Designing a minibinder against an SRPBCC family protein

The target was an SRPBCC family protein from Streptosporangiales.

Target sequence: MSGAAREVRVTVAHACAAPADRLWETLVDWDLHEQWMVLTRAHGGRGEGATVEAFTGVGRLGFPDTMEITNWRPATRESAGVCEVVHRGSVVRGRGRFDVVPLLGGRSRITWTEWVEPPLGALGRLGWPVAKAPLALLLRRSLRNLGELAQRR

Starting binder sequence: DEEEAAGEIPRALTELSAEILVNADSDDEEVKEEGLALAMTYVAAVITVSLALQYRERHGDTPEARRLVRSALRIALERLGEALEAVRRRRQ

Co-folded model of the target and the binder:
């Protein structure tokens, strides 16, 4: 599906004071997306093969992001969880991965990795080498929000 | 002109990305929030251009597709220019 050598790989992580199973359930309750992910609403199913549809907007600009879950292992209080997706939308292409791991003291950590393919056309490719920083900032802030939401539940 | 935008947009994106990095490394939370706003502008500009280019790829190089691409490039340059100008003003 994807994995071109020109991909930008962005990895961010956040630790929070919620147990791994709670963080996991907050992550994969896609209807909660708009409470933690910047400017994004989502809806979808669970488990390998399920579709997740998200919509991200900034003012009058917006786009759909359709994903298919390709790897699904729920986290428990004691064991790590994994959710992998492939982006099948018209704008965002590539794959994503969430790892949720338990930490000592009833805490947990989530790591979000995105392998994002360059947008089509010369203009997309010219801006692509420097896209890592803005993406990392947006994803890291979203993970902080997710952790805070999971802690309140 | 598409060729002119092809050079101007990447330069603007590169400069904005540098400002995002500077803001992200700050100890000041308000400066970090400003970095987030710049990152949103960056992503929106790339998305706008990408949507127009995808439309042209899908539907062909029609007069409508050309107008959409030209408009997307103009909007992107405007938004990036506004963001960079705001950054420069804060430095005074």
């Amino acid at each position: 599906m994807s994995g071109a050598a020109r991909e930008v790989r962005v990895t961010v992580a956040h630790a929070c004071a919620a147990p791994a199973d709670r963080l996991w359930e907050t992550l994969v309750d896609w209807d909660l997306h708009e409470q933690w992910m910047v400017l994004t609403r989502a809806h979808g199913g669970r488990g390998e093969g399920a579709t997740v549809e998200a919509f991200t907007g900034v003012g009058r600009l917006g786009f759909p992001d359709t994903m298919e879950i390709t790897n699904w292992r729920p986290a428990t209080r004691e064991s790590a969880g994994v959710c992998e997706v492939v982006h099948r939308g018209s704008v965002v292409r590539g794959r994503g991965r969430f790892d949720v791991v338990p930490l000592l003291g009833g805490r947990s950590r989530i790591t979000w990795t995105e392998w994002v393919e360059p947008p089509l056309g010369a203009l997309g490719r010219l801006g692509w080498p420097v896209a890592k920083a803005p993406l990392a900032l947006l994803l890291r802030r979203s993970l902080r929000n997710l952790g805070e939401l999971a802690q309140r539940r | 002109d598409e060729e002119e935008a092809a050079g101007e947009i990447p330069r603007a994106l590169t400069e904005l990305s540098a400002e995002i990095l500077v803001n992200a490394d700050s100890d000041d939370e308000e400066v970090k929030e400003e970095g987030l706003a710049l990152a949103m502008t960056y992503v929106a500009a790339v998305i706008t251009v990408s949507l127009a280019l995808q439309y042209r790829e899908r539907h062909g190089d029609t007069p409508e597709a050309r107008r959409l691409v030209r408009s997307a490039l103009r909007i992107a340059l405007e938004r990036l220019g506004e963001a960079l100008e705001a950054v420069r003003r804060r430095r005074q």

Every structure and every effect on binding described here came from prediction, and none was measured.

When we introduced V to I at position 43, what we saw was steady predicted binding. This site in the binder's second helix gained one carbon and stayed hydrophobic. With either residue, the binder could not be placed reliably on the target, so the comparison told us little. The starting sequence remained our template, the best design so far and the one on which each new edit was made.

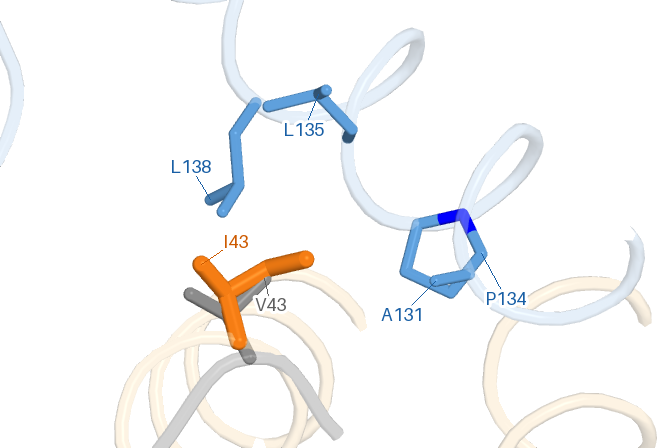
V to I at binder position 43 with target A131, P134, L135 and L138, showing the old side chain in gray, the new one in orange and target residues in blue. These views use one predicted model apiece and draw its polar contacts as dashes; the text counts only contacts that most of the models share.

After E to M at position 33, the predicted affinity for the target was lower. The edit removed a negative charge from the second helix. That charge may have been useful, but neither version had a trustworthy placement, so no contact could explain the loss. We kept E33.

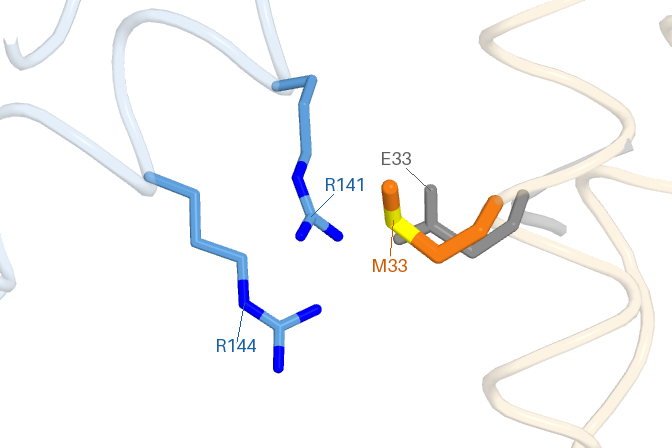
E to M at binder position 33, with target R141 and R144.

Following L to K at position 36, the binder was predicted to bind the target more weakly. Here a hydrophobic side chain on the second helix became a positively charged one. The binding geometry was still uncertain, leaving the cause open, and L36 stayed.

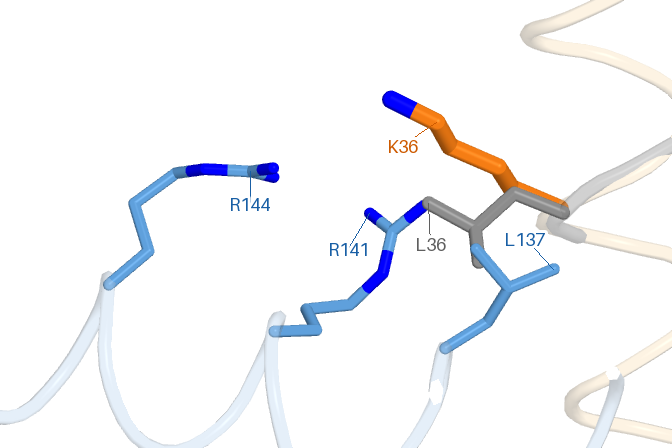
L to K at binder position 36, with the old binder laid onto the new pose beside target L137, R141 and R144.

When we introduced T to M at position 48, the computed binding held steady. A longer, greasier side chain on the second helix did nothing to settle where the binder sat, and the template was unchanged.

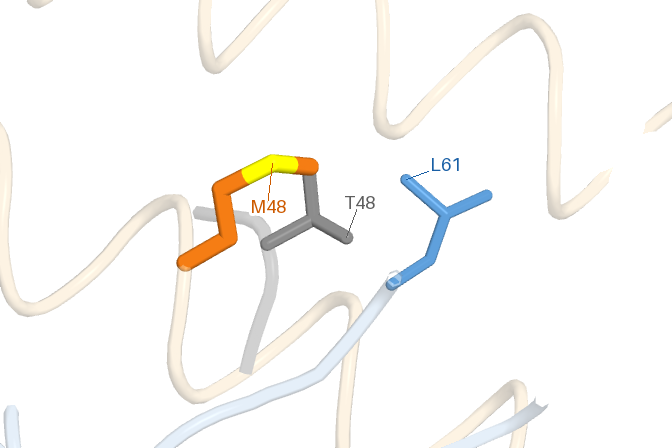
T to M at binder position 48, with target L61.

After T to Q at the same position, the predicted affinity was about the same. This time there was a contact to see, with the binder's Q48 resting against target L61. It brought no clear advantage, however, so we retained T48.

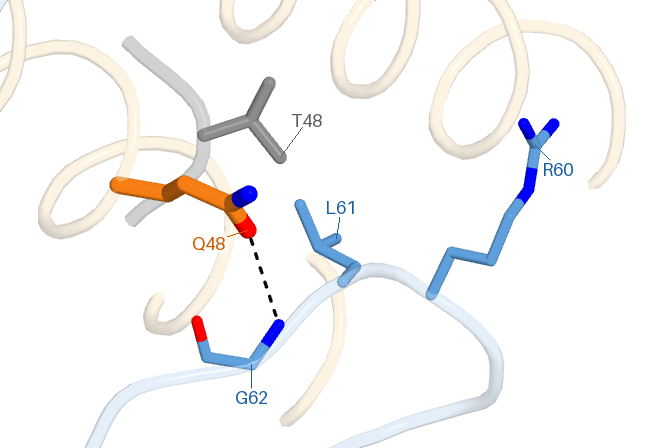
T to Q at binder position 48, with target R60, L61 and G62.

Following A to G at position 6, the binder was expected to bind about as strongly as before. Glycine tends to loosen a helix, in this case the binder's first, but with no dependable placement before or after, we could say nothing about contacts. The edit was left behind.

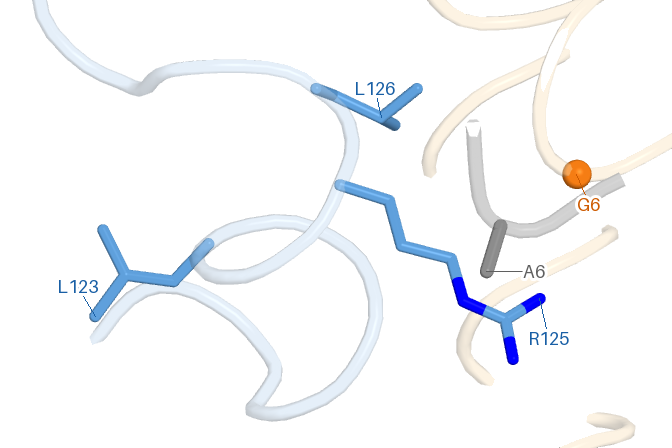
A to G at binder position 6, with target L123, R125 and L126.

When we introduced S to V at position 50, we saw much tighter predicted binding. Where the serine version had no settled position, this design docked with V50, on its second helix, against P119 and L120 in a target loop. A proline ring and a leucine offer a nonpolar surface, which probably suited valine's methyl groups far better than serine's hydroxyl. This design became the template.

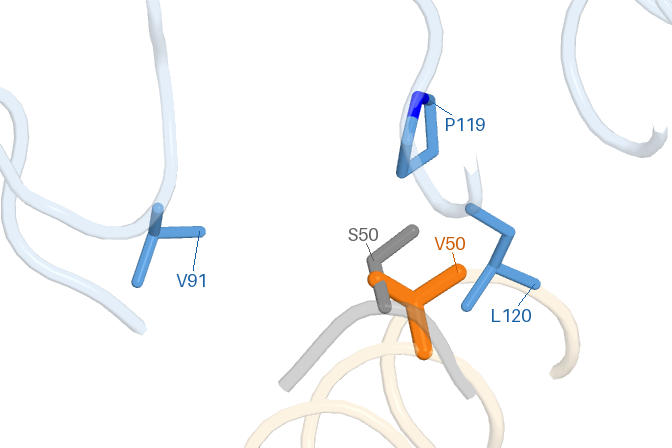
S to V at binder position 50, with target V91, P119 and L120.

After V to S at position 43, the predicted affinity was far lower. Binder V43 had leaned on L138 in a target helix, and serine still touched it, but the whole binder shifted. Its I47 left target F63, and its E29 lost a salt bridge to target R144. In exchange, binder M40 reached L138, while binder Q54 met target V91 and hydrogen bonded to its backbone. Those gains did not compensate. A small polar group was probably a poor partner for L138, and we kept the valine.

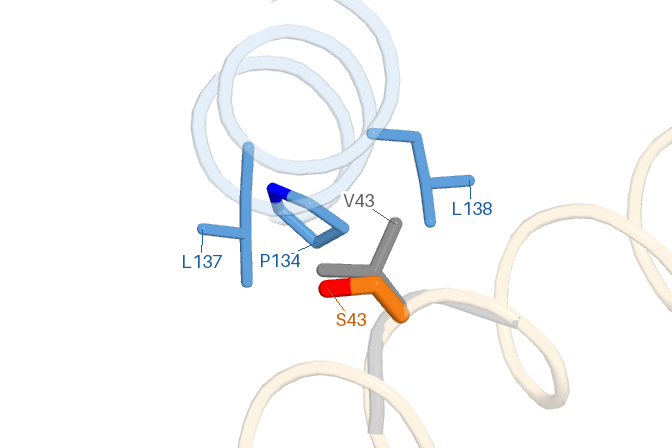
V to S at binder position 43, with the old binder laid onto the new pose beside target P134, L137 and L138.

Following Y to F at position 42, the binder was predicted to bind more strongly. The tyrosine, on the second helix, had lain across target V130, A131 and P134 and made a hydrogen bond to the backbone of A131. Phenylalanine kept the same neighbors without that bond, and binder M40 also lost touch with target V38. So why the gain? One possibility is that the ring did the useful work, while the hydrogen bond failed to repay the cost of taking a hydroxyl out of water. We carried F42 forward alongside V50.

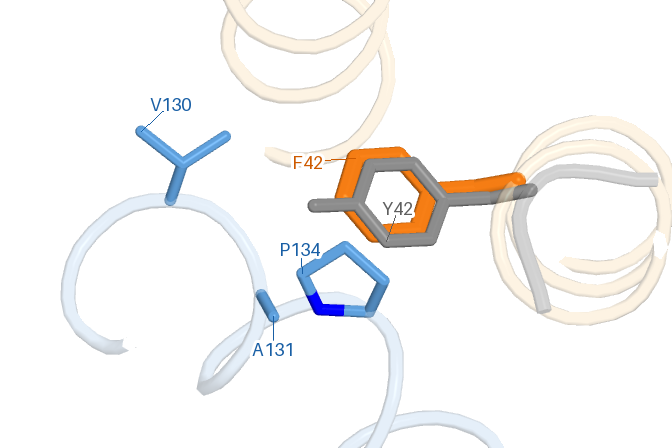
Y to F at binder position 42, with target V130, A131 and P134.

When we introduced A to P at position 39, the modelled binding became much looser. The alanine had nestled against target P134 and L138, whereas proline held no consistent contact. The binder moved, and its first helix lost the hold of S17 on target V130, backbone hydrogen bond included, and of I20 on P134. Binder E33 gained a salt bridge to target R144, and binder M40 found L137 and L138, without rescuing the design. Proline cannot donate a helical backbone hydrogen bond, so it likely distorted the second helix right at the interface. A39 stayed.

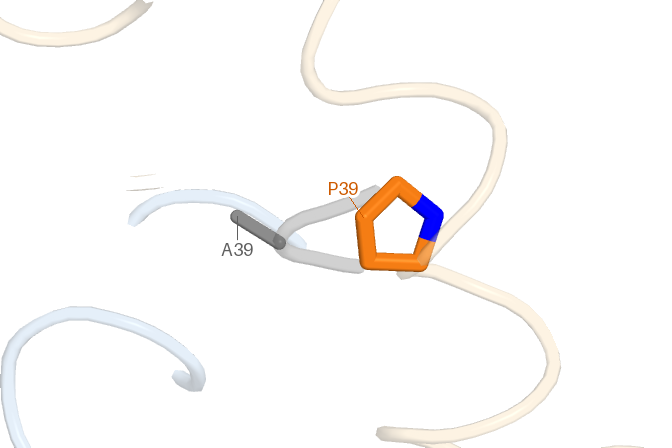
A to P at binder position 39, with the old binder laid onto the new pose and no target residue near enough to be drawn.

After L to D at position 36, the predicted affinity was lower. Leucine had touched target L138 and R141. Aspartate stayed against R141 and formed salt bridges with both it and target R144, but gave up L138. Binder A39 lost L138 too, while binder M40 picked up that residue and target V38. Exposed salt bridges compete with water, and these apparently could not replace the hydrophobic contact. Since lysine had also fared worse here, charge of either sign seemed unwelcome, and we kept L36.

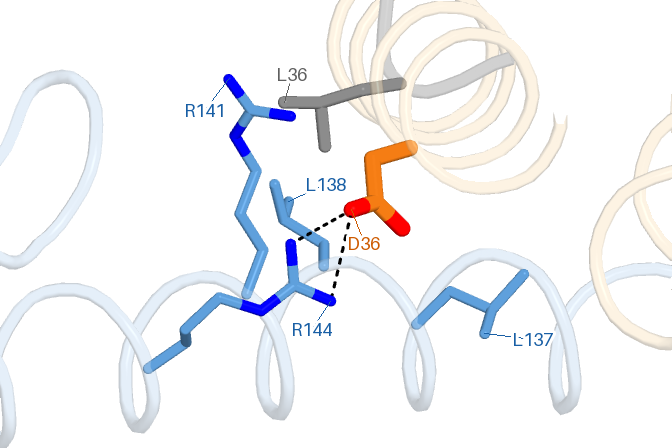
L to D at binder position 36, with target L137, L138, R141 and R144.

Following V to M at position 50, the binder was expected to bind more weakly. Methionine met the same target residues as valine, P119 and L120, and binder M40 regained target V38. The contacts alone did not explain the drop, although a long, flexible side chain may have fitted the loop less neatly. The template kept V50.

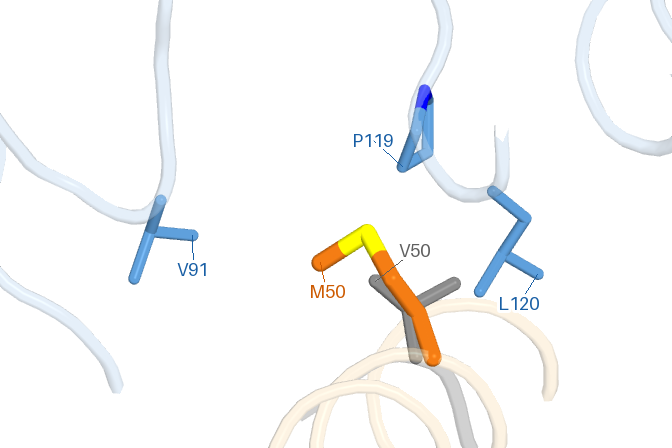
V to M at binder position 50, with target V91, P119 and L120.

When we introduced I to V at position 47, predicted binding stayed about level. Both residues reached from the second helix to F63 on a target strand, and binder M40 again touched target V38. The aromatic ring seemed content with either branched hydrophobic partner. With no clear gain, I47 remained.

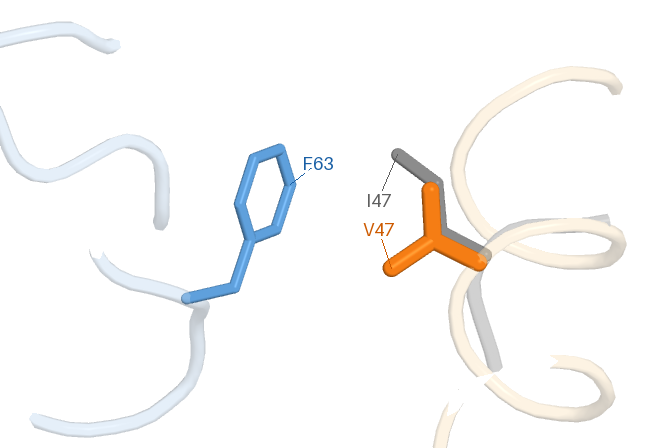
I to V at binder position 47, with target F63.

After V to L at position 50, the computed affinity was lower. Leucine also lay against target P119 and L120, so again no partner had been lost. Taken with serine and methionine, this suggested that the site needed a side chain that was both nonpolar and compact. We stayed with valine.

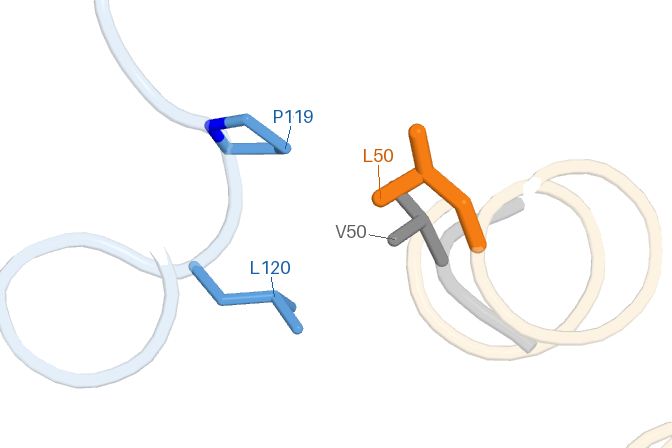
V to L at binder position 50, with target P119 and L120.

Following L to I at position 21, the binder was predicted to bind more strongly. This residue, on the first helix, touched target A133 both before and after, so the contacts did not account for the improvement. Isoleucine has the same atoms as leucine but branches closer to the backbone, which may have let it sit more snugly against the small alanine. I21 joined F42 and V50 in the template.

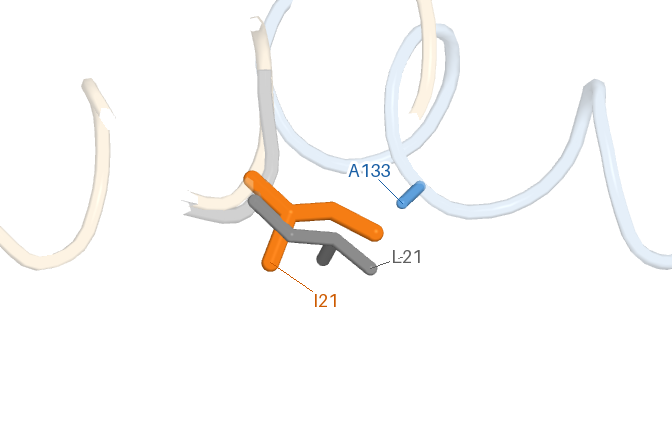
L to I at binder position 21, with target A133.

When we introduced L to F at position 36, what we saw was little change in predicted binding. Phenylalanine preserved leucine's contacts with target L138 and R141 and extended to target V38. The site evidently had room for a ring, and this result supported the idea that hydrophobic character mattered here. The extra reach earned nothing clear, so L36 was retained.

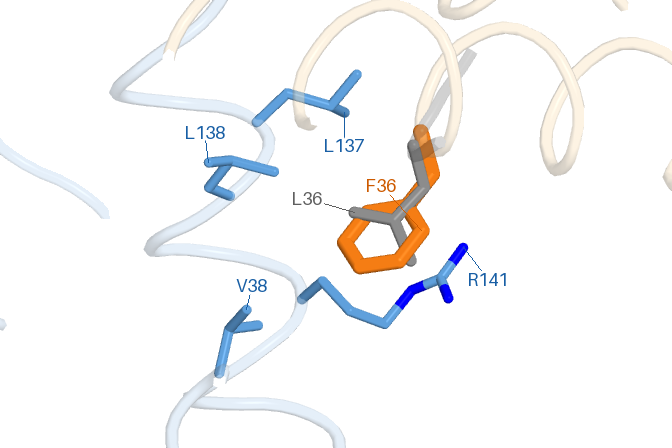
L to F at binder position 36, with target V38, L137, L138 and R141.

After I to R at position 20, the predicted affinity was far lower. Isoleucine had rested on target P134 from the binder's first helix, and with arginine the binder could no longer be placed with any confidence. A long, charged side chain was presumably hard to accommodate against that nonpolar ring. We discarded the edit.

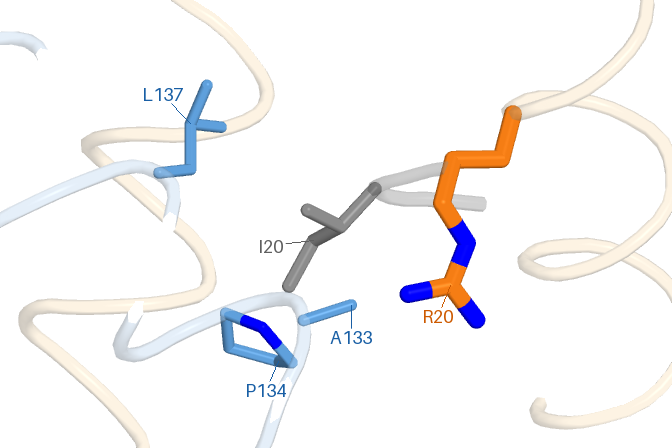
I to R at binder position 20, with the variant laid onto the earlier design's pose beside target A133, P134 and L137.

The best design overall therefore carried S to V at position 50, Y to F at position 42 and L to I at position 21. It had a confidently modelled interface and was predicted to bind far better than the starting sequence.

Final binder sequence: DEEEAAGEIPRALTELSAEIIVNADSDDEEVKEEGLALAMTFVAAVITVVLALQYRERHGDTPEARRLVRSALRIALERLGEALEAVRRRRQ

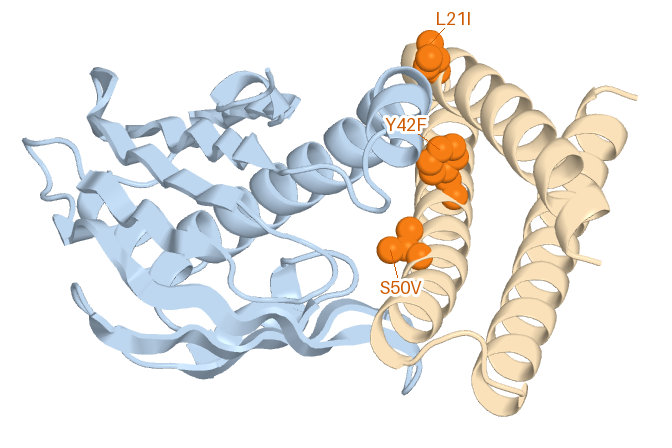
The whole final complex, with the target in pale blue, the binder in pale orange and the side chains that differ from the start as orange spheres.

So what did this target want? The predictions favored a largely hydrophobic face, built from two binder helices, covering the target's helical stretch from V130 to R141. On the first helix, I20 met target P134, I21 met A133 and A24 met L137, while S17 hydrogen bonded to the backbone of V130. On the second, L36, A39 and V43 gathered around target L138, F42 covered V130, A131 and P134, and E33 formed a salt bridge with R141. That helix also reached other parts of the target, with M40 on V38, I47 on F63, L51 on F63 and V91, and V50 and L53 on the loop containing P119 and L120.

Among the side chains tried, the predictions favored compact valine at binder position 50, a ring without a hydroxyl at 42, isoleucine at 20 and 21, and alanine at 39. Position 43 did best with a branched hydrophobic residue, 36 accepted leucine or phenylalanine, and 47 accepted isoleucine or valine. They argued against charge at 20 or 36, serine at 43 or 50, longer side chains at 50, proline at 39 and, less certainly, methionine in place of E33. Above all, they favored well-fitted nonpolar contact, even when the alternative offered an extra hydrogen bond or salt bridge.